Side-chain replacements in a minibinder against a protease inhibitor I42 family protein

The target, a protease inhibitor I42 family protein: MRRFLCCCIAAFGLSPNCWADKVLTQLEHQKTVVLKPKESLTVKLPTNPSTGYLWFLESSDTQADTLQLTQDWKFIPRDKNQRQPIGDTTWRFTAKQAGEVTLRFIYRKPWQGPEIEPLDIREYRLVVSEQG

The starting binder, 65 residues long: DLAGYRPFKGMDPKQYQENLLLILKRYAQAYVAELRAEGRLEEAERTRRRFERFERRYLRKLAAQ

Predicted starting complex, target first:
Amino acid sequence: MRRFLCCCIAAFGLSPNCWADKVLTQLEHQKTVVLKPKESLTVKLPTNPSTGYLWFLESSDTQADTLQLTQDWKFIPRDKNQRQPIGDTTWRFTAKQAGEVTLRFIYRKPWQGPEIEPLDIREYRLVVSEQG
Amino acid sequence: DLAGYRPFKGMDPKQYQENLLLILKRYAQAYVAELRAEGRLEEAERTRRRFERFERRYLRKLAAQ
């Protein structure tokens, strides 16, 4: 019974998305995402660092007990055989305690300060909810 | 062509990230030089320091690999 209820499965023992990381890209901007404690989340943002622009996590909100950053900034090139380093910048988080977190990512040059408007912004509202 | 820039073929992940940093450094240095040529000396120095802080964090992250 527990095996079948892990993923709300059909009688054939299918195991739906119980173990899959939720992935957020630029397409999920301003959307709300629900997580359970211990679930993992990956944010994956297209980046062309050859233009001088990078994604930065501007702020985690005030509730670090709700969502833990488990992999800080990592750049993954899409085509290592090209001369241009076009790829994706990723972060990984693990949900902890129930609560809400807004993640805000800004696209700017590393030498720009807060006085300069970022070129782009991506925001995600995350709701961590106990299953019971 | 670009200082420190190499074709990415055959690079391991760490070499790739180091090469990326060199590209960004070239952009920052060019911008600092442009600001200096325009007489914007305080802004040039602020920009240089911001890039140095970013560079140190980046290298620290790579070394923690």
């Amino acid at each position: 019974m527990r095996r079948f209820l892990c993923c709300c499965i059909a009688a054939f023992g299918l195991s739906p998305n119980c173990w899959a990381d939720k992935v957020l890209t630029q397409l999920e901007h301003q959307k709300t995402v629900v997580l359970k404690p211990k679930e993992s989340l990956t944010v994956k943002l297209p980046t062309n660092p050859s233009t001088g622009y990078l994604w930065f996590l501007e702020s985690s909100d005030t509730q670090a007990d709700t969502l833990q950053l488990t992999q800080d900034w990592k750049f993954i090139p899409r085509d290592k055989n090209q001369r241009q380093p076009i790829g994706d910048t990723t972060w990984r988080f693990t949900a902890k305690q129930a609560g809400e977190v807004t993640l805000r990512f800004i696209y700017r040059k590393p030498w720009q300060g807060p006085e300069i408007e970022p070129l782009d912004i991506r925001e995600y509202r995350l709701v961590v909810s106990e299953q019971g | 062509d670009l200082a420190g820039y190499r074709p990415f073929k055959g690079m391991d992940p760490k070499q790739y990230q180091e090469n990326l940093l060199l590209i960004l450094k070239r952009y920052a240095q060019a911008y600092v030089a442009e600001l200096r040529a325009e007489g914007r000396l305080e802004e040039a120095e602020r920009t240089r320091r911001r890039f140095e802080r970013f560079e140190r964090r980046y290298l620290r992250k790579l070394a923690a690999q």

The site ran from target W111, across G52, L54 and F56, to W73, F75 and the loop carrying K80 and P85. The binder covered it with two helices, while its N-terminal loop lay against target R83 to P85. Every structure and every effect on binding described here was predicted by computation, not measured. Each trial was made on the best design so far, called the incumbent, and compared with it.

Trial 1 replaced Y with A at position 27, in the binder's first helix. The tyrosine had hydrogen-bonded to the backbone of target S50 and rested against S50, T51, G52 and W111. The modelled interaction got stronger, and the variant became the incumbent. A27 touched only target W111, and binder L20 lost contact with target P85. Lost contacts do not explain a gain, though the bulky ring may have hindered the seating of the helix.

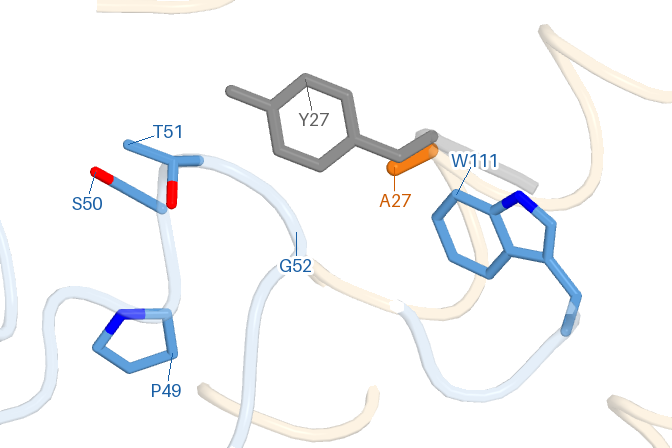
Y to A at position 27 near target S50, T51, G52 and W111, with the old side chain gray, the new one orange and target residues blue. The close-ups each come from a single predicted structure, whose polar contacts are dashed; the text goes by what most predictions agree on, which may be fewer bonds.

Trial 2 tried Y to F at position 16, where the first helix met target P77 and K80. The modelled interaction was essentially unchanged, so Y16 stayed. The phenylalanine lay against target F75, P77 and P85, suggesting that removing the hydroxyl traded one set of contacts for another of similar worth.

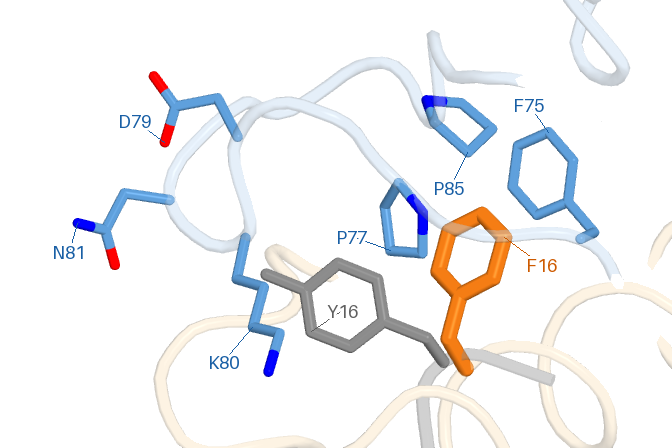
Y to F at position 16, beside target F75, P77, K80 and P85.

Trial 3 made two replacements in the binder's loop, F to R at position 8 and G to N at position 10. F8 had rested on target P85, and G10 had grazed target K80 and N81. The modelled interaction held level, and neither was kept. Neither new residue found a lasting partner, so the old contacts probably contributed little in this design.

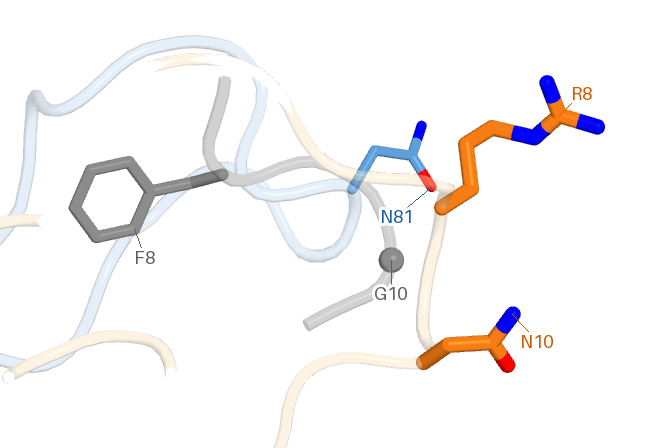
F to R at position 8 and G to N at position 10 near target N81, with the old binder overlaid on the new pose.

Trial 4 changed D to W at position 1, a terminal residue with no stable contact on the target. This made no appreciable difference to the modelled interaction, and the incumbent stood. The tryptophan also stayed clear of the target, probably leaving its large ring nothing to contribute. Elsewhere, binder K61 gained contact with target D72 and lost its hydrogen bond to the backbone of target W73.

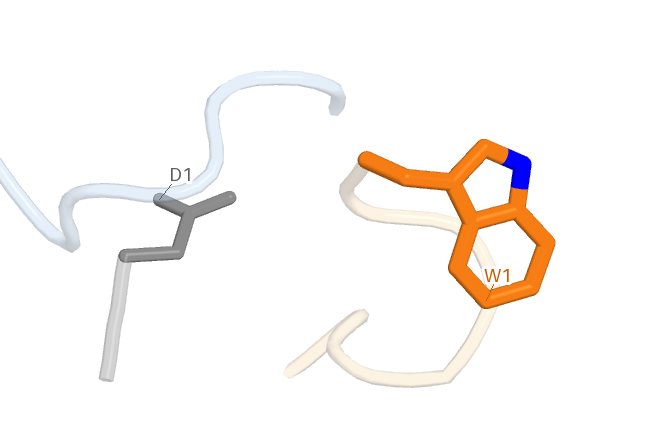
D to W at position 1, with the old binder overlaid on the new pose and no target residue near enough to draw.

Trial 5 combined T to M at position 47 with F to R at position 54, both in the second helix. T47 had touched target W111, while F54 had sat against target L54, F56 and P110. The modelled interaction got far weaker, and the pair was dropped. The variant could not be placed reliably on the target. Forcing a charge onto a hydrophobic patch was a plausible cause, although the methionine's effect was not separated out.

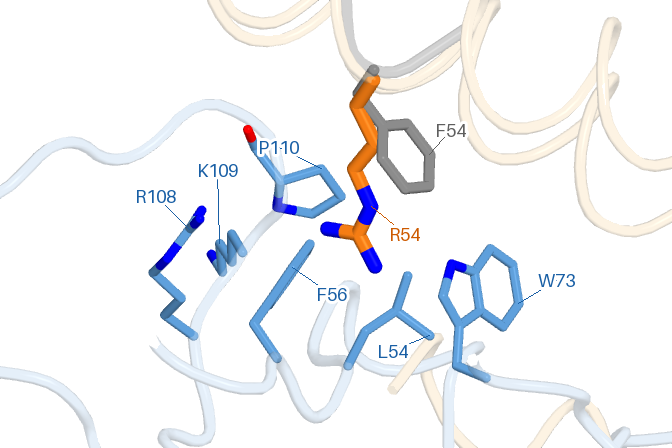
F to R at position 54, overlaid on the earlier pose near target L54, F56, W73 and P110.

Trial 6 paired I to T at position 23 with F to I at position 54. I23, in the first helix, had contacted target P85, and F54 had covered target L54, F56 and P110. The result was a much weaker modelled interaction, leaving the incumbent in place. No dependable binding arrangement emerged. Both replacements reduced nonpolar surface, and either or both could have been responsible.

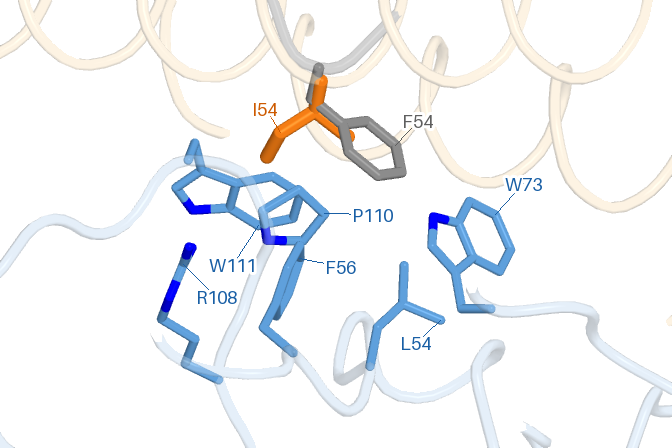
F to I at position 54, overlaid on the earlier pose near target L54, F56, P110 and W111.

Trial 7 changed L to Y at position 20 and T to V at position 47. The first-helix leucine had lain against target P49 and F75, and the threonine against target W111. The modelled interaction weakened, and the variant was set aside. Y20 kept the leucine's partners and added target L54 and W73, V47 still touched W111, and binder F8 lost target P85. The larger, more polar tyrosine may have fitted poorly despite its extra contacts, but it was not tested alone.

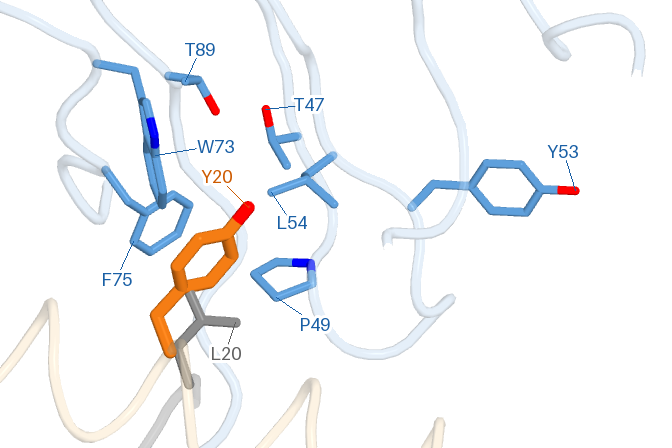
L to Y at position 20, among target P49, L54, W73 and F75.

Trial 8 joined L to D at position 20 with R to A at position 50. L20 had contacted target P49 and F75, while R50, in the second helix, had leaned on target W111 and Q112 and formed a salt bridge with E115. The modelled interaction became far weaker, and neither replacement was retained. The prediction gave no trustworthy placement from which to read contacts. Burying a carboxylate against nonpolar residues was probably costly, and losing the arginine may have added to the cost.

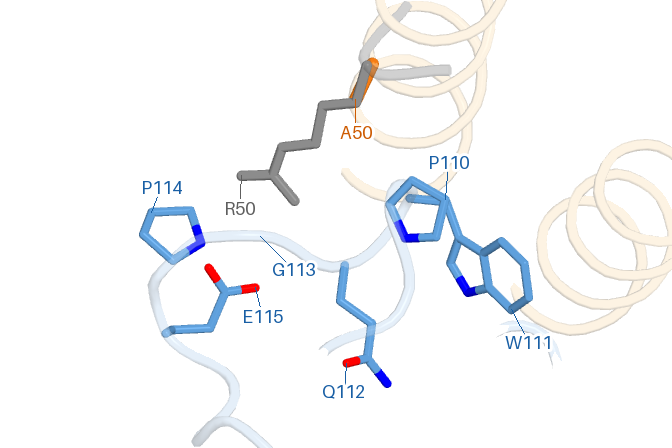
R to A at position 50, near target W111, Q112 and E115.

Trial 9 changed Y to E at position 31, where the first helix had presented an aromatic ring to target W111. The modelled interaction got far stronger, making this the new incumbent. E31 remained against W111, hydrogen-bonded to it and formed a salt bridge with target K109. Binder R6 also reached target N81 and Q82, with a hydrogen bond to the N81 backbone. Glutamate probably suited the spot because it could pair with the lysine and accept a hydrogen bond while its carbon stem still covered the tryptophan.

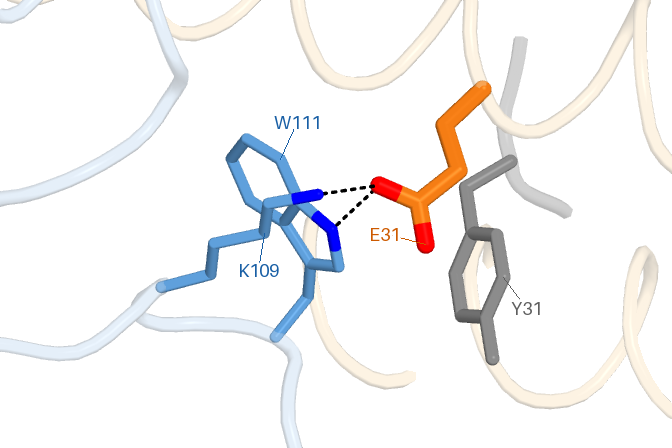
Y to E at position 31, beside target K109 and W111.

Trial 10 made the F to I replacement at position 54 alone, removing the ring that lay on target L54, F56 and P110. The modelled interaction got weaker, so F54 remained. The isoleucine touched target P110 and W111 but no longer reached L54 or F56, and the binder's loop rearranged its contacts along target K80 to R83. Hydrophobicity alone seemed insufficient here without the reach and flat face of phenylalanine.

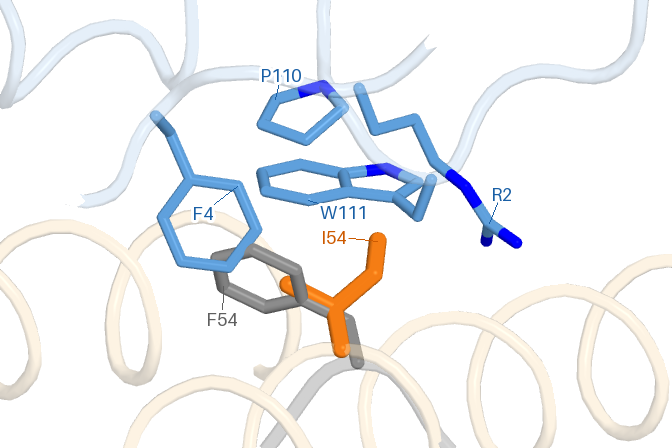
F to I at position 54 near target P110 and W111, with the old binder overlaid on the new pose.

Trial 11 tried K to R at position 61, late in the second helix. The lysine had formed a salt bridge with target D72, touched target W73 and hydrogen-bonded to its backbone. The strength of the modelled interaction stayed about the same, and K61 was retained. Arginine preserved the W73 contacts without the salt bridge, which suggested that pairing with D72 was dispensable.

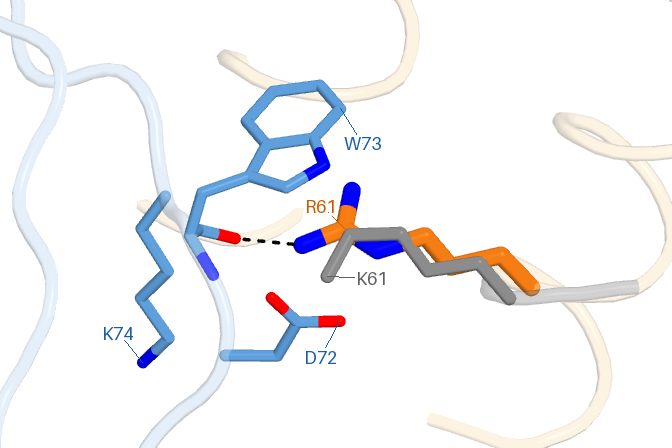
K to R at position 61, alongside target D72, W73 and K74.

Trial 12 combined Y to E at position 16 with T to V at position 47. Y16 had rested against target P77 and K80, and T47 against target W111. The modelled interaction strengthened, and both replacements entered the incumbent. E16 formed a salt bridge with K80, V47 stayed on W111, and binder R50 gained a hydrogen bond to the W111 backbone. Binder M11 lost its hydrogen bond to target K80, and binder Q17 its contacts with target K74 and F75. The charge pair, a more hydrophobic neighbor for W111, or both may have helped. Valine had also been part of the variant in trial 7, so it did not guarantee a gain.

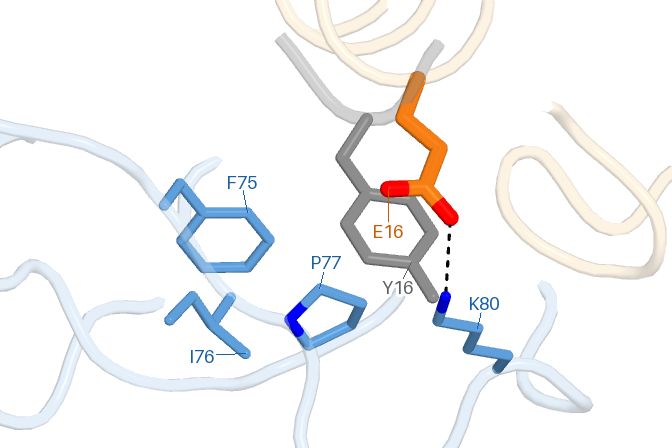
Y to E at position 16, near target F75, P77 and K80.

Trial 13 changed L to Y at position 2, a loop residue that had only brushed target R83. The modelled interaction was neither clearly stronger nor weaker, and the incumbent stood. Y2 made no persistent contact. Binder Y5 and P7 picked up contacts with the target's loop as binder R6 lost its own, suggesting that this segment had several comparable arrangements.

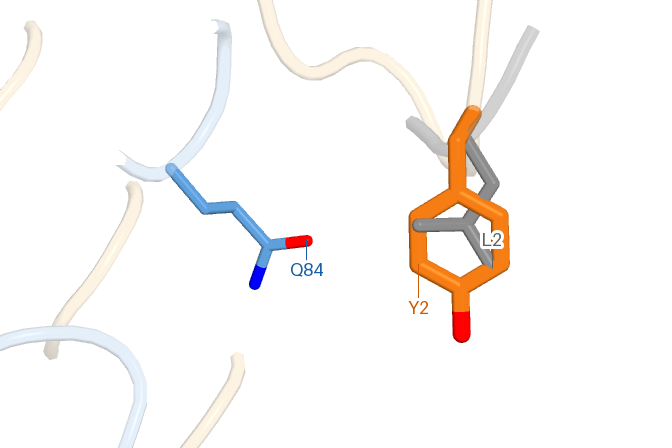
L to Y at position 2, near target Q84.

Trial 14 tried R to H at position 50. The arginine had lain against target W111, hydrogen-bonded to its backbone and paired with target E115. Little changed in the modelled interaction, so R50 stayed. Histidine kept the W111 contacts but not the salt bridge, while the backbone of binder A3 gained a hydrogen bond to target R83. The E115 pairing therefore appeared optional.

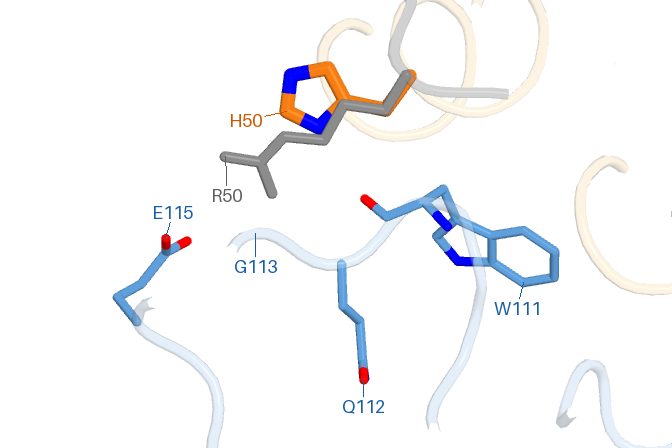
R to H at position 50, beside target W111, Q112, G113 and E115.

Trial 15 paired I to T at position 23 with R to Q at position 50. I23 had touched target P49, S50 and P85, and R50 had engaged target W111 and E115. A weaker modelled interaction followed, and the pair was not kept. T23 retained P49 and S50 but lost P85, while Q50 touched W111 without the hydrogen bond or salt bridge. Binder R6 let go of target N81 and Q82, and binder E16 gained target P77. Since histidine had been tolerated at position 50, the smaller, polar threonine was the likelier cause, though this remained an inference.

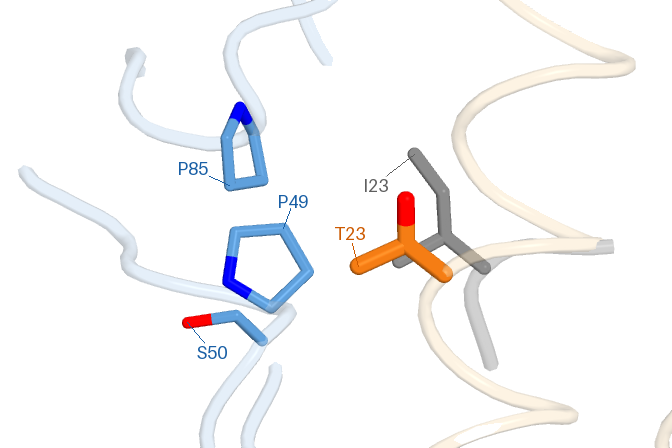
I to T at position 23, next to target P49, S50 and P85.

Trial 16 changed R to T at position 50, again removing the side chain that linked target W111 and E115. The modelled interaction remained comparable, and the incumbent was unchanged. Threonine touched W111 with neither the hydrogen bond nor the salt bridge, and binder F54 gained contact with target W73. Those polar bonds thus seemed unnecessary, which added to the suspicion that position 23 had mattered in trial 15.

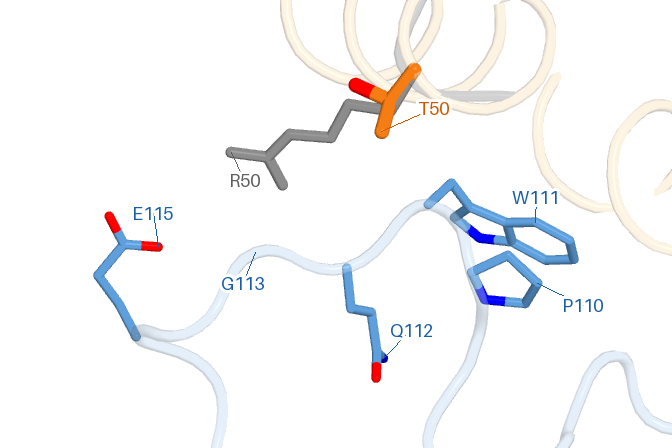
R to T at position 50, near target P110, W111 and E115.

The best design overall came from trial 12, and its modelled interaction was far stronger than that of the start, with a confidently predicted interface. It carried Y to E at position 16, Y to A at position 27, Y to E at position 31 and T to V at position 47.

Its sequence: DLAGYRPFKGMDPKQEQENLLLILKRAAQAEVAELRAEGRLEEAERVRRRFERFERRYLRKLAAQ

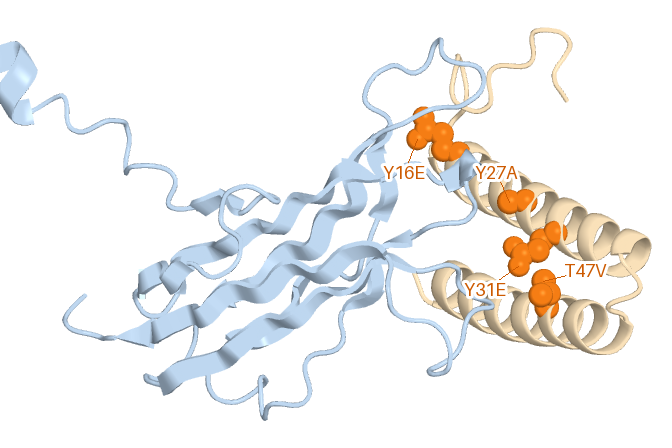
The whole final complex, with the target pale blue, the binder pale orange and the side chains that differ from the start as orange spheres.

The predictions favored a hydrophobic center flanked by acidic residues facing target lysines. At the center, binder F54 covered target L54, F56 and P110, while binder L20, I23 and L24 gathered around target P49. Binder A28, V47 and F51 surrounded target W111, and binder Y58 lay on target W73, although positions 24, 28, 51 and 58 were never varied. The clearest single gains came from glutamate at position 31, facing target K109 and W111, and from a small alanine in place of tyrosine at 27. Glutamate at 16, facing target K80, and valine at 47 were favored as a pair.

The predictions argued against giving up the aromatic ring at binder position 54. Less directly, through paired replacements, they disfavored aspartate or tyrosine at 20 and threonine at 23, where aliphatic side chains were the safer choice. Position 50 accepted histidine or threonine, position 61 accepted arginine, and the replacements tried in the N-terminal loop offered no predicted advantage.